Editing a minibinder against a DUF2380 domain-containing protein

The starting design was a 67-residue minibinder that laid two helices across the strands of its target, a DUF2380 domain-containing protein from a Betaproteobacteria bacterium. The structures and every effect on binding described here were computed, not measured.

Target: MLRLITLLAFAGLACAQSSAAEPKSLALMDCELIDDMRPFASEQARREVDQRIVLITAELAKELERRGMYRVLERGSAPGAERIARCWVQKVSNLILNINIEVRNAATDETVYVKSVDIRGNTDETWLRGVRRLVDNIEERRHHLR

Starting design: SRYRRRIRRRMDERLEVIKAFFPAYLAANGATLASVSAEEYERYFDDHAVLLYDELGWDPDDYEFFQ

This is the structural model for those sequences.
């Protein structure tokens, strides 16, 4: 008799812990490149960096959704988003870069948060690692996602 | 945005010494900013920034703001 009551109490606590709020909707804009030397770069170098910008935009959206941090809207649905994300890479050289995100409240246009992460390489691997580190840092401050 | 400008300014401040020597380097090699290739520009900063990374231990988490 007494053991049944104890089991019901544990089940009740588990149910209460599972009723988290749904993630906010997010419109993620294409990541931007800021590189003052781009006009002087080779066509191949420009294409590689442009493709890498596309790669990290996709990785950022994927990681934000996979971790349950945001419901990342498709571009046609973006006008209804609760938050708007802009990201950019500032490139000084092949070893001196950063990746950045700014998230705004769509209703008020106020910045909710900004995070910058240094990247010490200009390859697919280093930029993808930078995205994951960026998302890790935002996830550690989960209360800003509500 | 002001945060984008602030992040750019922080990078400029970190690189101030390297940037200060660049015009003299270009002049010594018969070049100007208008004539330098992206490769030369980037190689100059990479060569000097590696020394800074080794000496200063730059923090990979550069900047944040959370409301």

The binder's first helix formed salt bridges from Arg4, Arg8 and Arg14 to target Glu32, Asp36 and Asp118. In its second helix, Asp46 hydrogen-bonded to the target's Ser93 to Leu95 turn. A short strand, Tyr63 to Phe66, paired with the backbone of target Val114 and Ser116.

1. L15W with Q67V scored far below the start. In the first helix, Trp15 met target Val92 as leucine had. The terminal Val67 still paired with target Val112 but lost a backbone hydrogen bond to His144, and binder Asp46 lost its bond to target Asn94. These losses may have outweighed the contacts gained elsewhere.

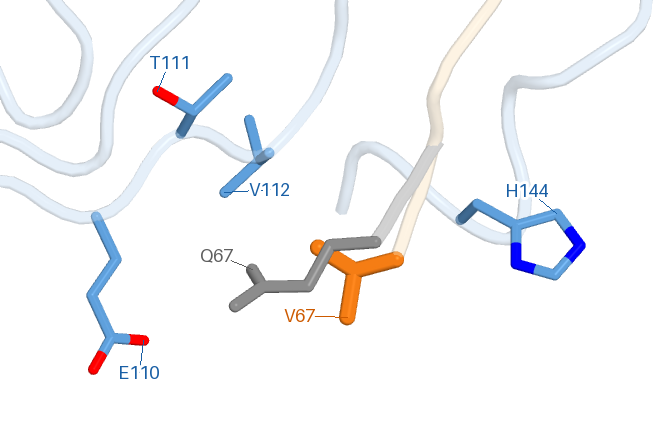
Q67V near target Val112 and His144, with the old side chain gray, the new one orange and the target blue. Here and below, any dashes link polar atoms that lie close in one sampled model; the text counts only contacts that most of the models share.

2. D46P, Y53R and D62P were computed to be highly unfavorable, and the binder could not be placed reliably. Asp46 and Tyr53 had both bonded to the backbone of target Leu95. Proline cannot replace those aspartate bonds and probably also distorted the second helix.

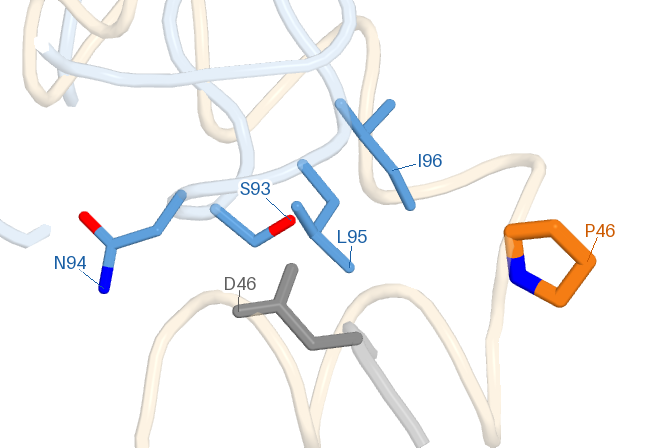
D46P overlaid on the earlier pose, beside target Ser93, Asn94 and Leu95.

3. Y3S plus F65M was expected to reduce affinity greatly. Both original rings, one on the first helix and one on the strand, had rested against target Thr111, with Tyr3 also covering target Val114. No dependable binding mode emerged, suggesting that this patch needs aromatic cover.

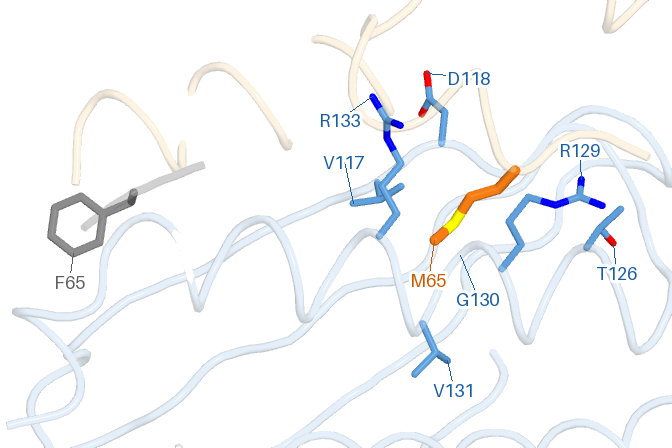
F65M overlaid on the earlier pose, with target Val117, Asp118 and Arg133.

4. With E42Q, A49I and F66W, the modelled interface deteriorated sharply. Ile49 in the second helix reached target Val92, Ser93 and Ile96, and Trp66 added target Ile138. However, Gln42 gave up a salt bridge to target Lys91, and binder Met11 left target Ile96. The added bulk apparently did not compensate.

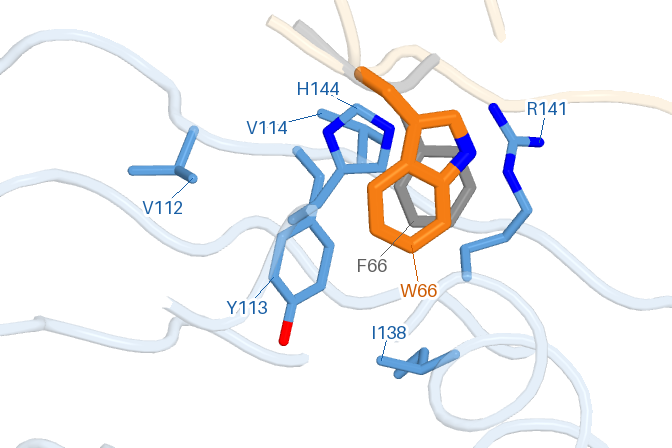
F66W among target Tyr113, Ile138, Arg141 and His144.

5. R14Q and L15Q together scored well below the start. Gln15 still lay against target Val92, while Gln14 reduced the salt bridge with target Asp118 to a hydrogen bond. Lost charge pairing and a polar amide beside valine are both plausible costs.

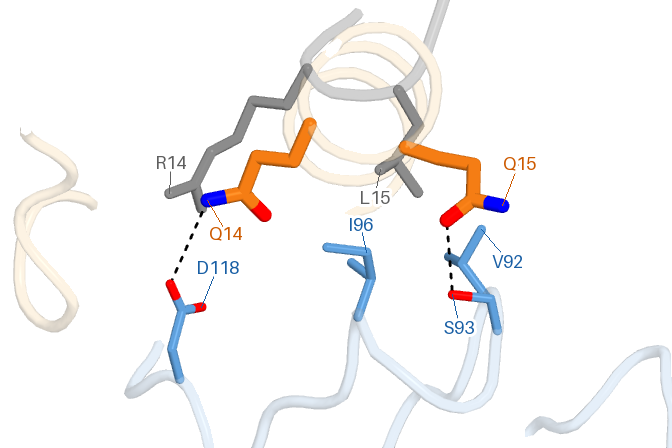
L15Q and R14Q with target Val92 and Asp118.

6. The pair E64Q and Q67Y was computed to be strongly unfavorable. Glu64's salt bridges to target Lys115 and Arg141 vanished, and Tyr67 found no lasting partner. The binder shifted, losing Tyr63's pairing with target Ser116, so the original residues probably helped hold the strand in register.

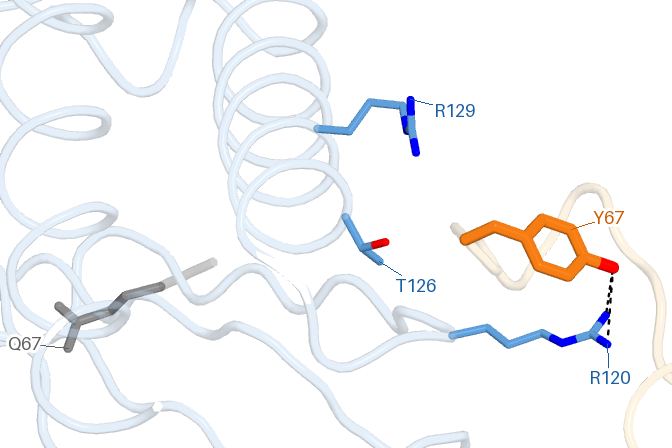
Q67Y with the old binder overlaid on the new pose, near target Arg120, Thr126 and Arg129.

7. P60G with F65Y improved the modelled interface. Tyr65 kept the backbone pairing and extended its side-chain contact from target Thr111 to Val114. Gly60 gave up proline's contact with target Arg133 but may have let the loop relax, and binder Asp54 gained a salt bridge to target Arg120. Either edit could be responsible, and both were carried forward in the best design so far.

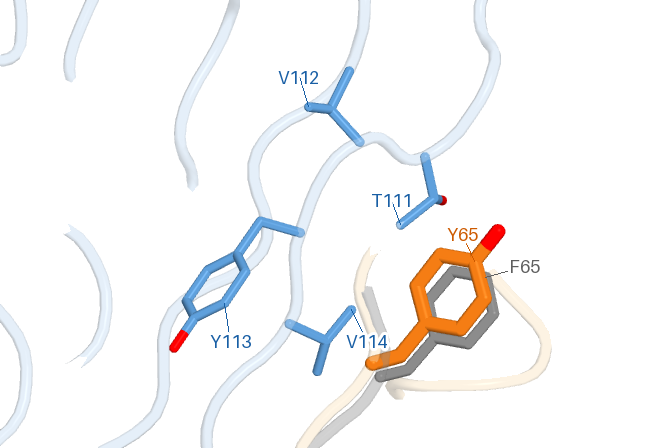
F65Y beside target Thr111 and Val114.

8. I7Q, I18M and Y53Q scored far below that new design. Gln7 hydrogen-bonded to target Ser116 but lost isoleucine's contact with Trp88, a ring likely better matched by a nonpolar neighbor. Although Met18 and Gln53 both touched target Ile96, binder Asp46 lost bonds to target Ser93 and Asn94.

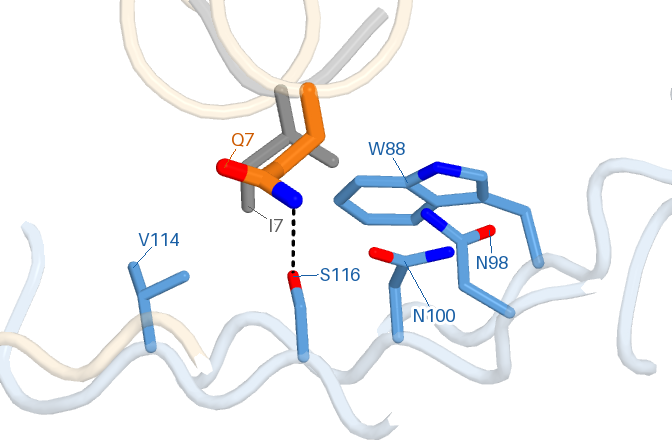
I7Q near target Trp88 and Ser116.

9. Y3H, R14K and A49T were expected to enhance affinity. His3 preserved ring contact with target Thr111 and Val114. Lys14 formed a salt bridge with target Asp118, which Arg14 had only grazed in the preceding design. Thr49 supplied a hydroxyl that alanine lacked and hydrogen-bonded to target Ser93. The new polar contacts plausibly helped, though none was isolated. All three edits joined the best design so far.

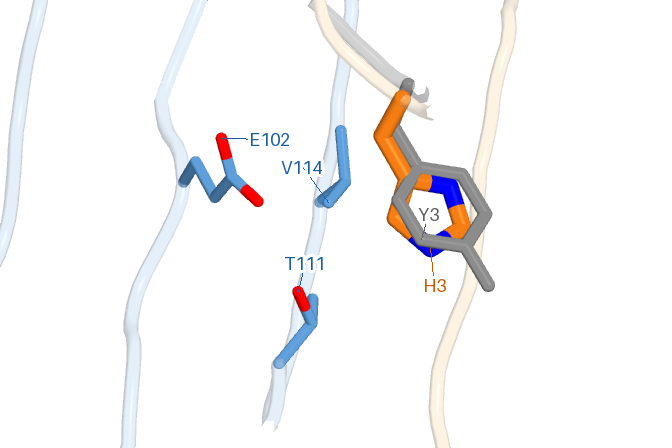
Y3H with target Glu102, Thr111 and Val114.

10. After F45I, D46S and D54N, all in the second helix, the modelled interface deteriorated markedly. Ile45 only brushed target Ser93, Ser46 kept just the bond to target Asn94's backbone, and Asn54 traded a salt bridge to target Arg120 for a hydrogen bond. Smaller or uncharged side chains seemingly loosened this helix's hold.

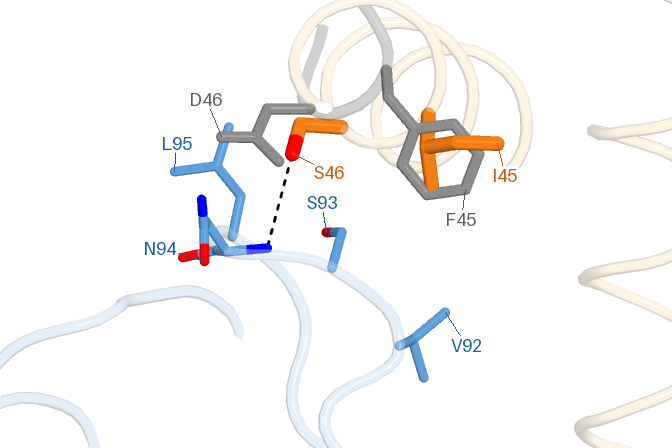
D46S and F45I along target Val92 to Leu95.

11. K14A plus D62N was computed to be very unfavorable, leaving the binder's placement uncertain. Lys14 had paired with target Asp118, and loop residue Asp62 had by now come to pair with target Lys115 and Arg133. Removing both charges was the likely cause.

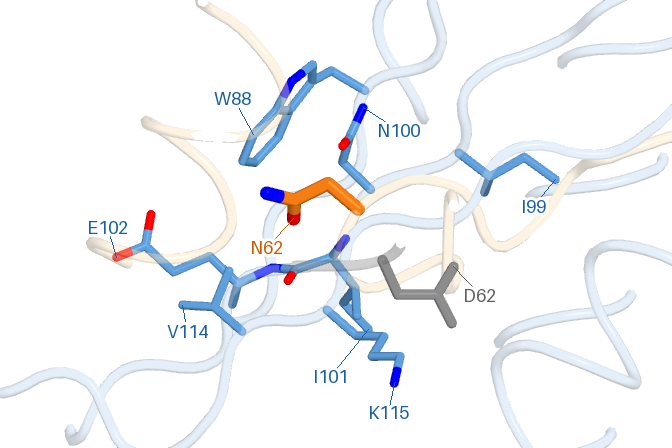
D62N overlaid on the earlier pose, with target Trp88, Asn100 and Lys115.

12. S1R and D62W scored far below the best design so far, with no trustworthy docking. Ser1 had hydrogen-bonded to target Glu102. Arginine may have fitted poorly there despite its complementary charge, and tryptophan could not reproduce Asp62's salt bridges.

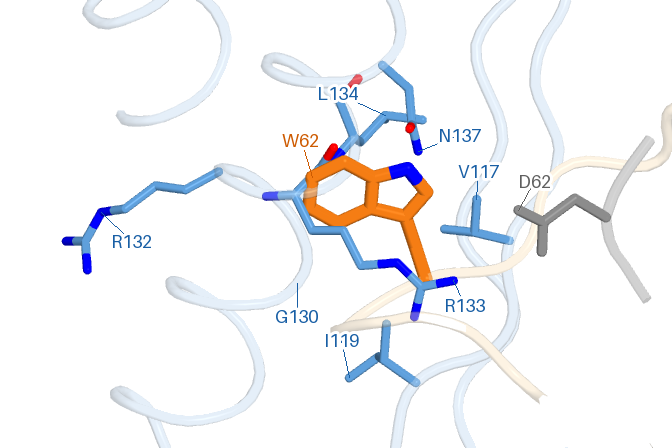
D62W overlaid on the earlier pose, with target Val117 and Arg133.

13. L15M, F45L and Y63G were expected to reduce affinity. Met15 settled against target Val92 and Leu45 added target Met37, but Gly63 lost close contact with target Val114 and backbone pairing with Ser116. Glycine favors strands poorly, making it the likeliest culprit.

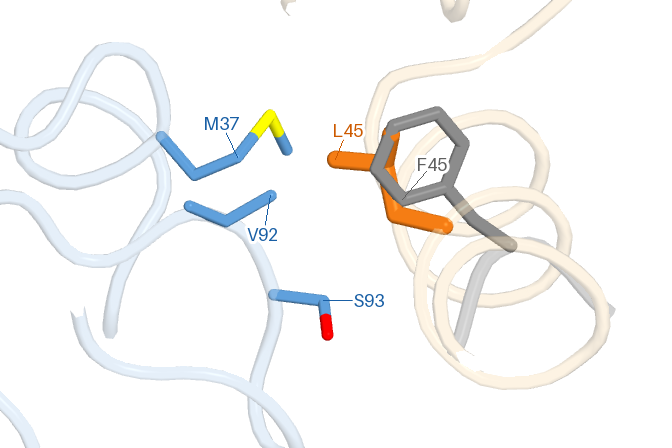
F45L near target Met37, Val92 and Ser93.

14. V50W with D54T made the modelled interface deteriorate badly. Val50 had nestled against target Leu95, whereas tryptophan merely skimmed target Arg120. That arginine lost its salt bridges to both binder Asp54 and Asp59, suggesting that it prefers acidic partners to bulk.

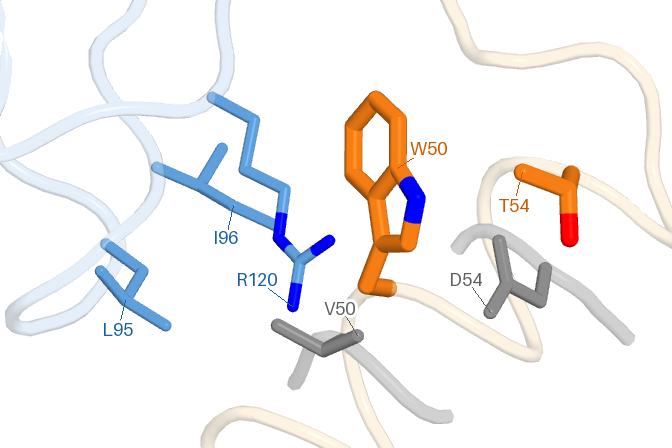
V50W and D54T with target Leu95, Ile96 and Arg120.

15. F21Y, T49A and Y65F scored below the best design so far. Binder position 21 stayed clear of the target with either residue. The two reversions removed the hydrogen bond to target Ser93 and the ring contact with target Val114, supporting a role for Thr49, Tyr65 or both.

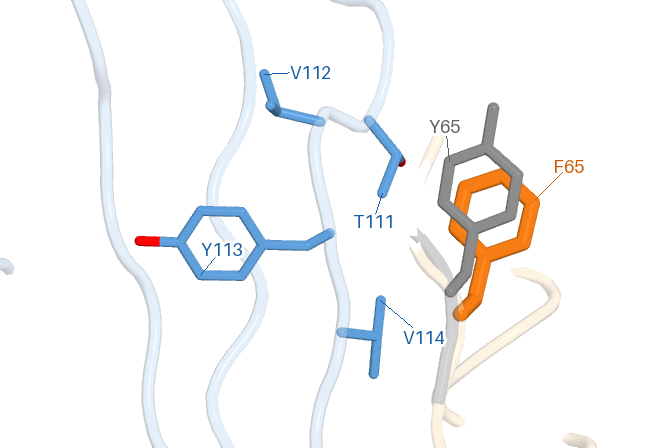
Y65F beside target Thr111 and Val114.

16. The combination I7M, Y65F and F66N was computed to be unfavorable. Met7 added target Asn100 and Val114, Phe65 kept tyrosine's contacts, and Asn66 exchanged contact with target His144 for a hydrogen bond to His143. The contacts do not clearly explain the result, though losing the Phe66 ring may have mattered.

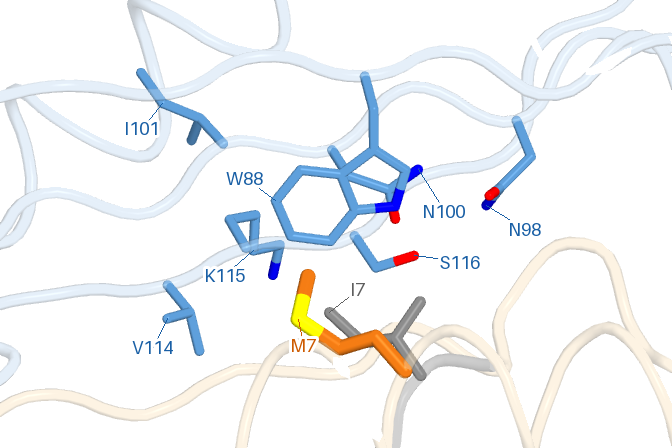
I7M among target Trp88, Asn100, Val114 and Ser116.

17. M11H and Y65K were expected to reduce affinity severely, and no reliable complex was obtained. Met11 had lain against target Asn98, and Tyr65 against target Thr111 and Val114. Histidine is less adaptable than methionine, and lysine's charge probably suited the valine patch poorly.

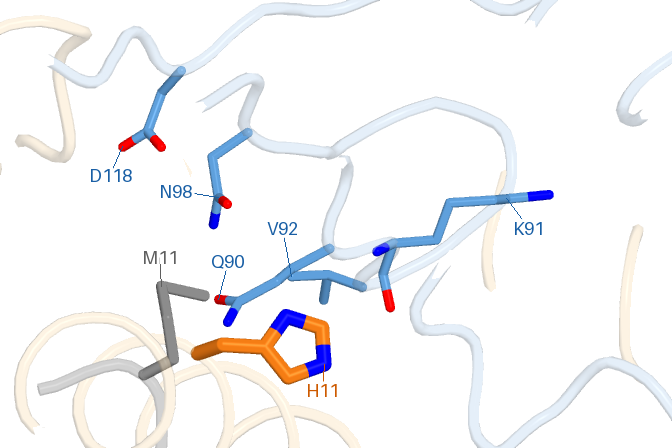
M11H near target Gln90, Val92 and Asn98.

18. R4Y with E64D left the score essentially unchanged. Tyr4 lost arginine's salt bridge to target Glu32 but kept Trp88 and gained Arg86. The shorter Asp64 made less surface contact yet retained salt bridges to target Lys115 and Arg141, hinting that charge matters more than length there. Neither edit was kept.

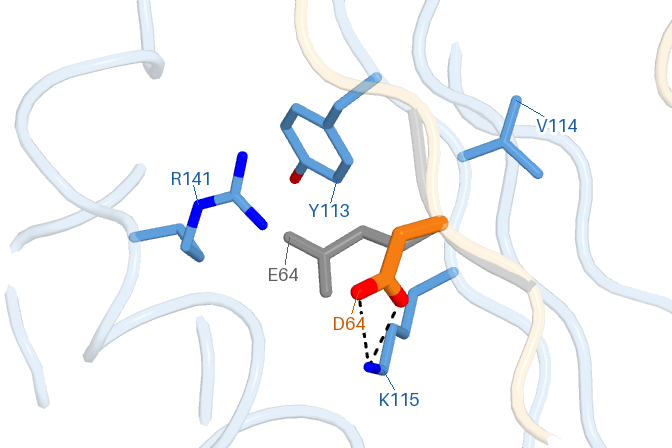
E64D with target Tyr113, Lys115 and Arg141.

19. S1R, I7L and W58Y scored far below the best design so far, and the binder's position was unresolved. Loop residue Trp58 had hardly engaged the target, whereas Ser1 had bonded to target Glu102 and Ile7 had fitted against target Trp88 and Ser116. Both variants containing S1R fared poorly, but neither isolated it.

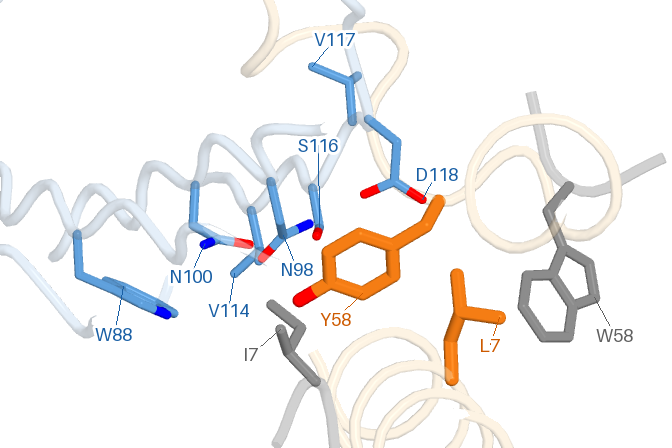
I7L and W58Y overlaid on the earlier pose, with target Trp88, Ser116 and Asp118.

The best design overall was variant 9, carrying Y3H, R14K, A49T, P60G and F65Y. It scored far above the start, and its interface was predicted with confidence.

Final design: SRHRRRIRRRMDEKLEVIKAFFPAYLAANGATLASVSAEEYERYFDDHTVLLYDELGWDGDDYEYFQ

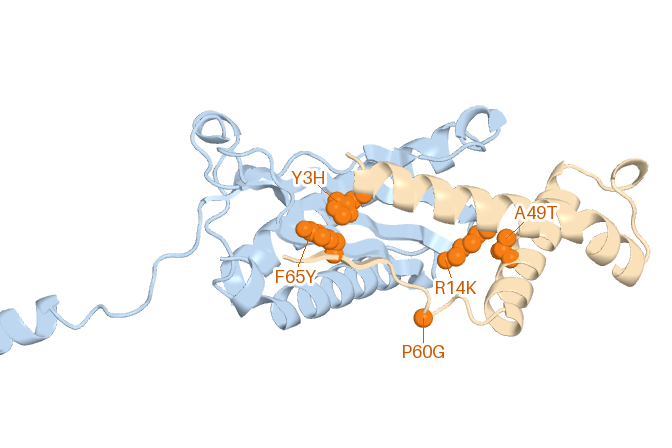
The final complex, with the target pale blue, the binder pale orange and side chains that differ from the start as orange spheres.

The predictions favor a binder strand paired with target Val114 and Ser116, with aromatic residues at binder positions 63, 65 and 66, preferably tyrosine at 65. On the first helix, they favor a ring at 3 over target Thr111 and Val114, and isoleucine at 7 against target Trp88. On the second, Phe45, Asp46, Thr49 and a compact Val50 suit the target's Ser93 to Leu95 turn.

They also favor matched charges: lysine at binder position 14 for target Asp118, and acids at 54 for target Arg120, at 62 for target Lys115 and Arg133, and at 64 for target Lys115 and Arg141. They argue against neutralizing those charges, stripping the rings, or placing proline in the second helix, glycine in the strand or arginine at position 1. Because every variant combined edits, these single-position preferences remain inferences.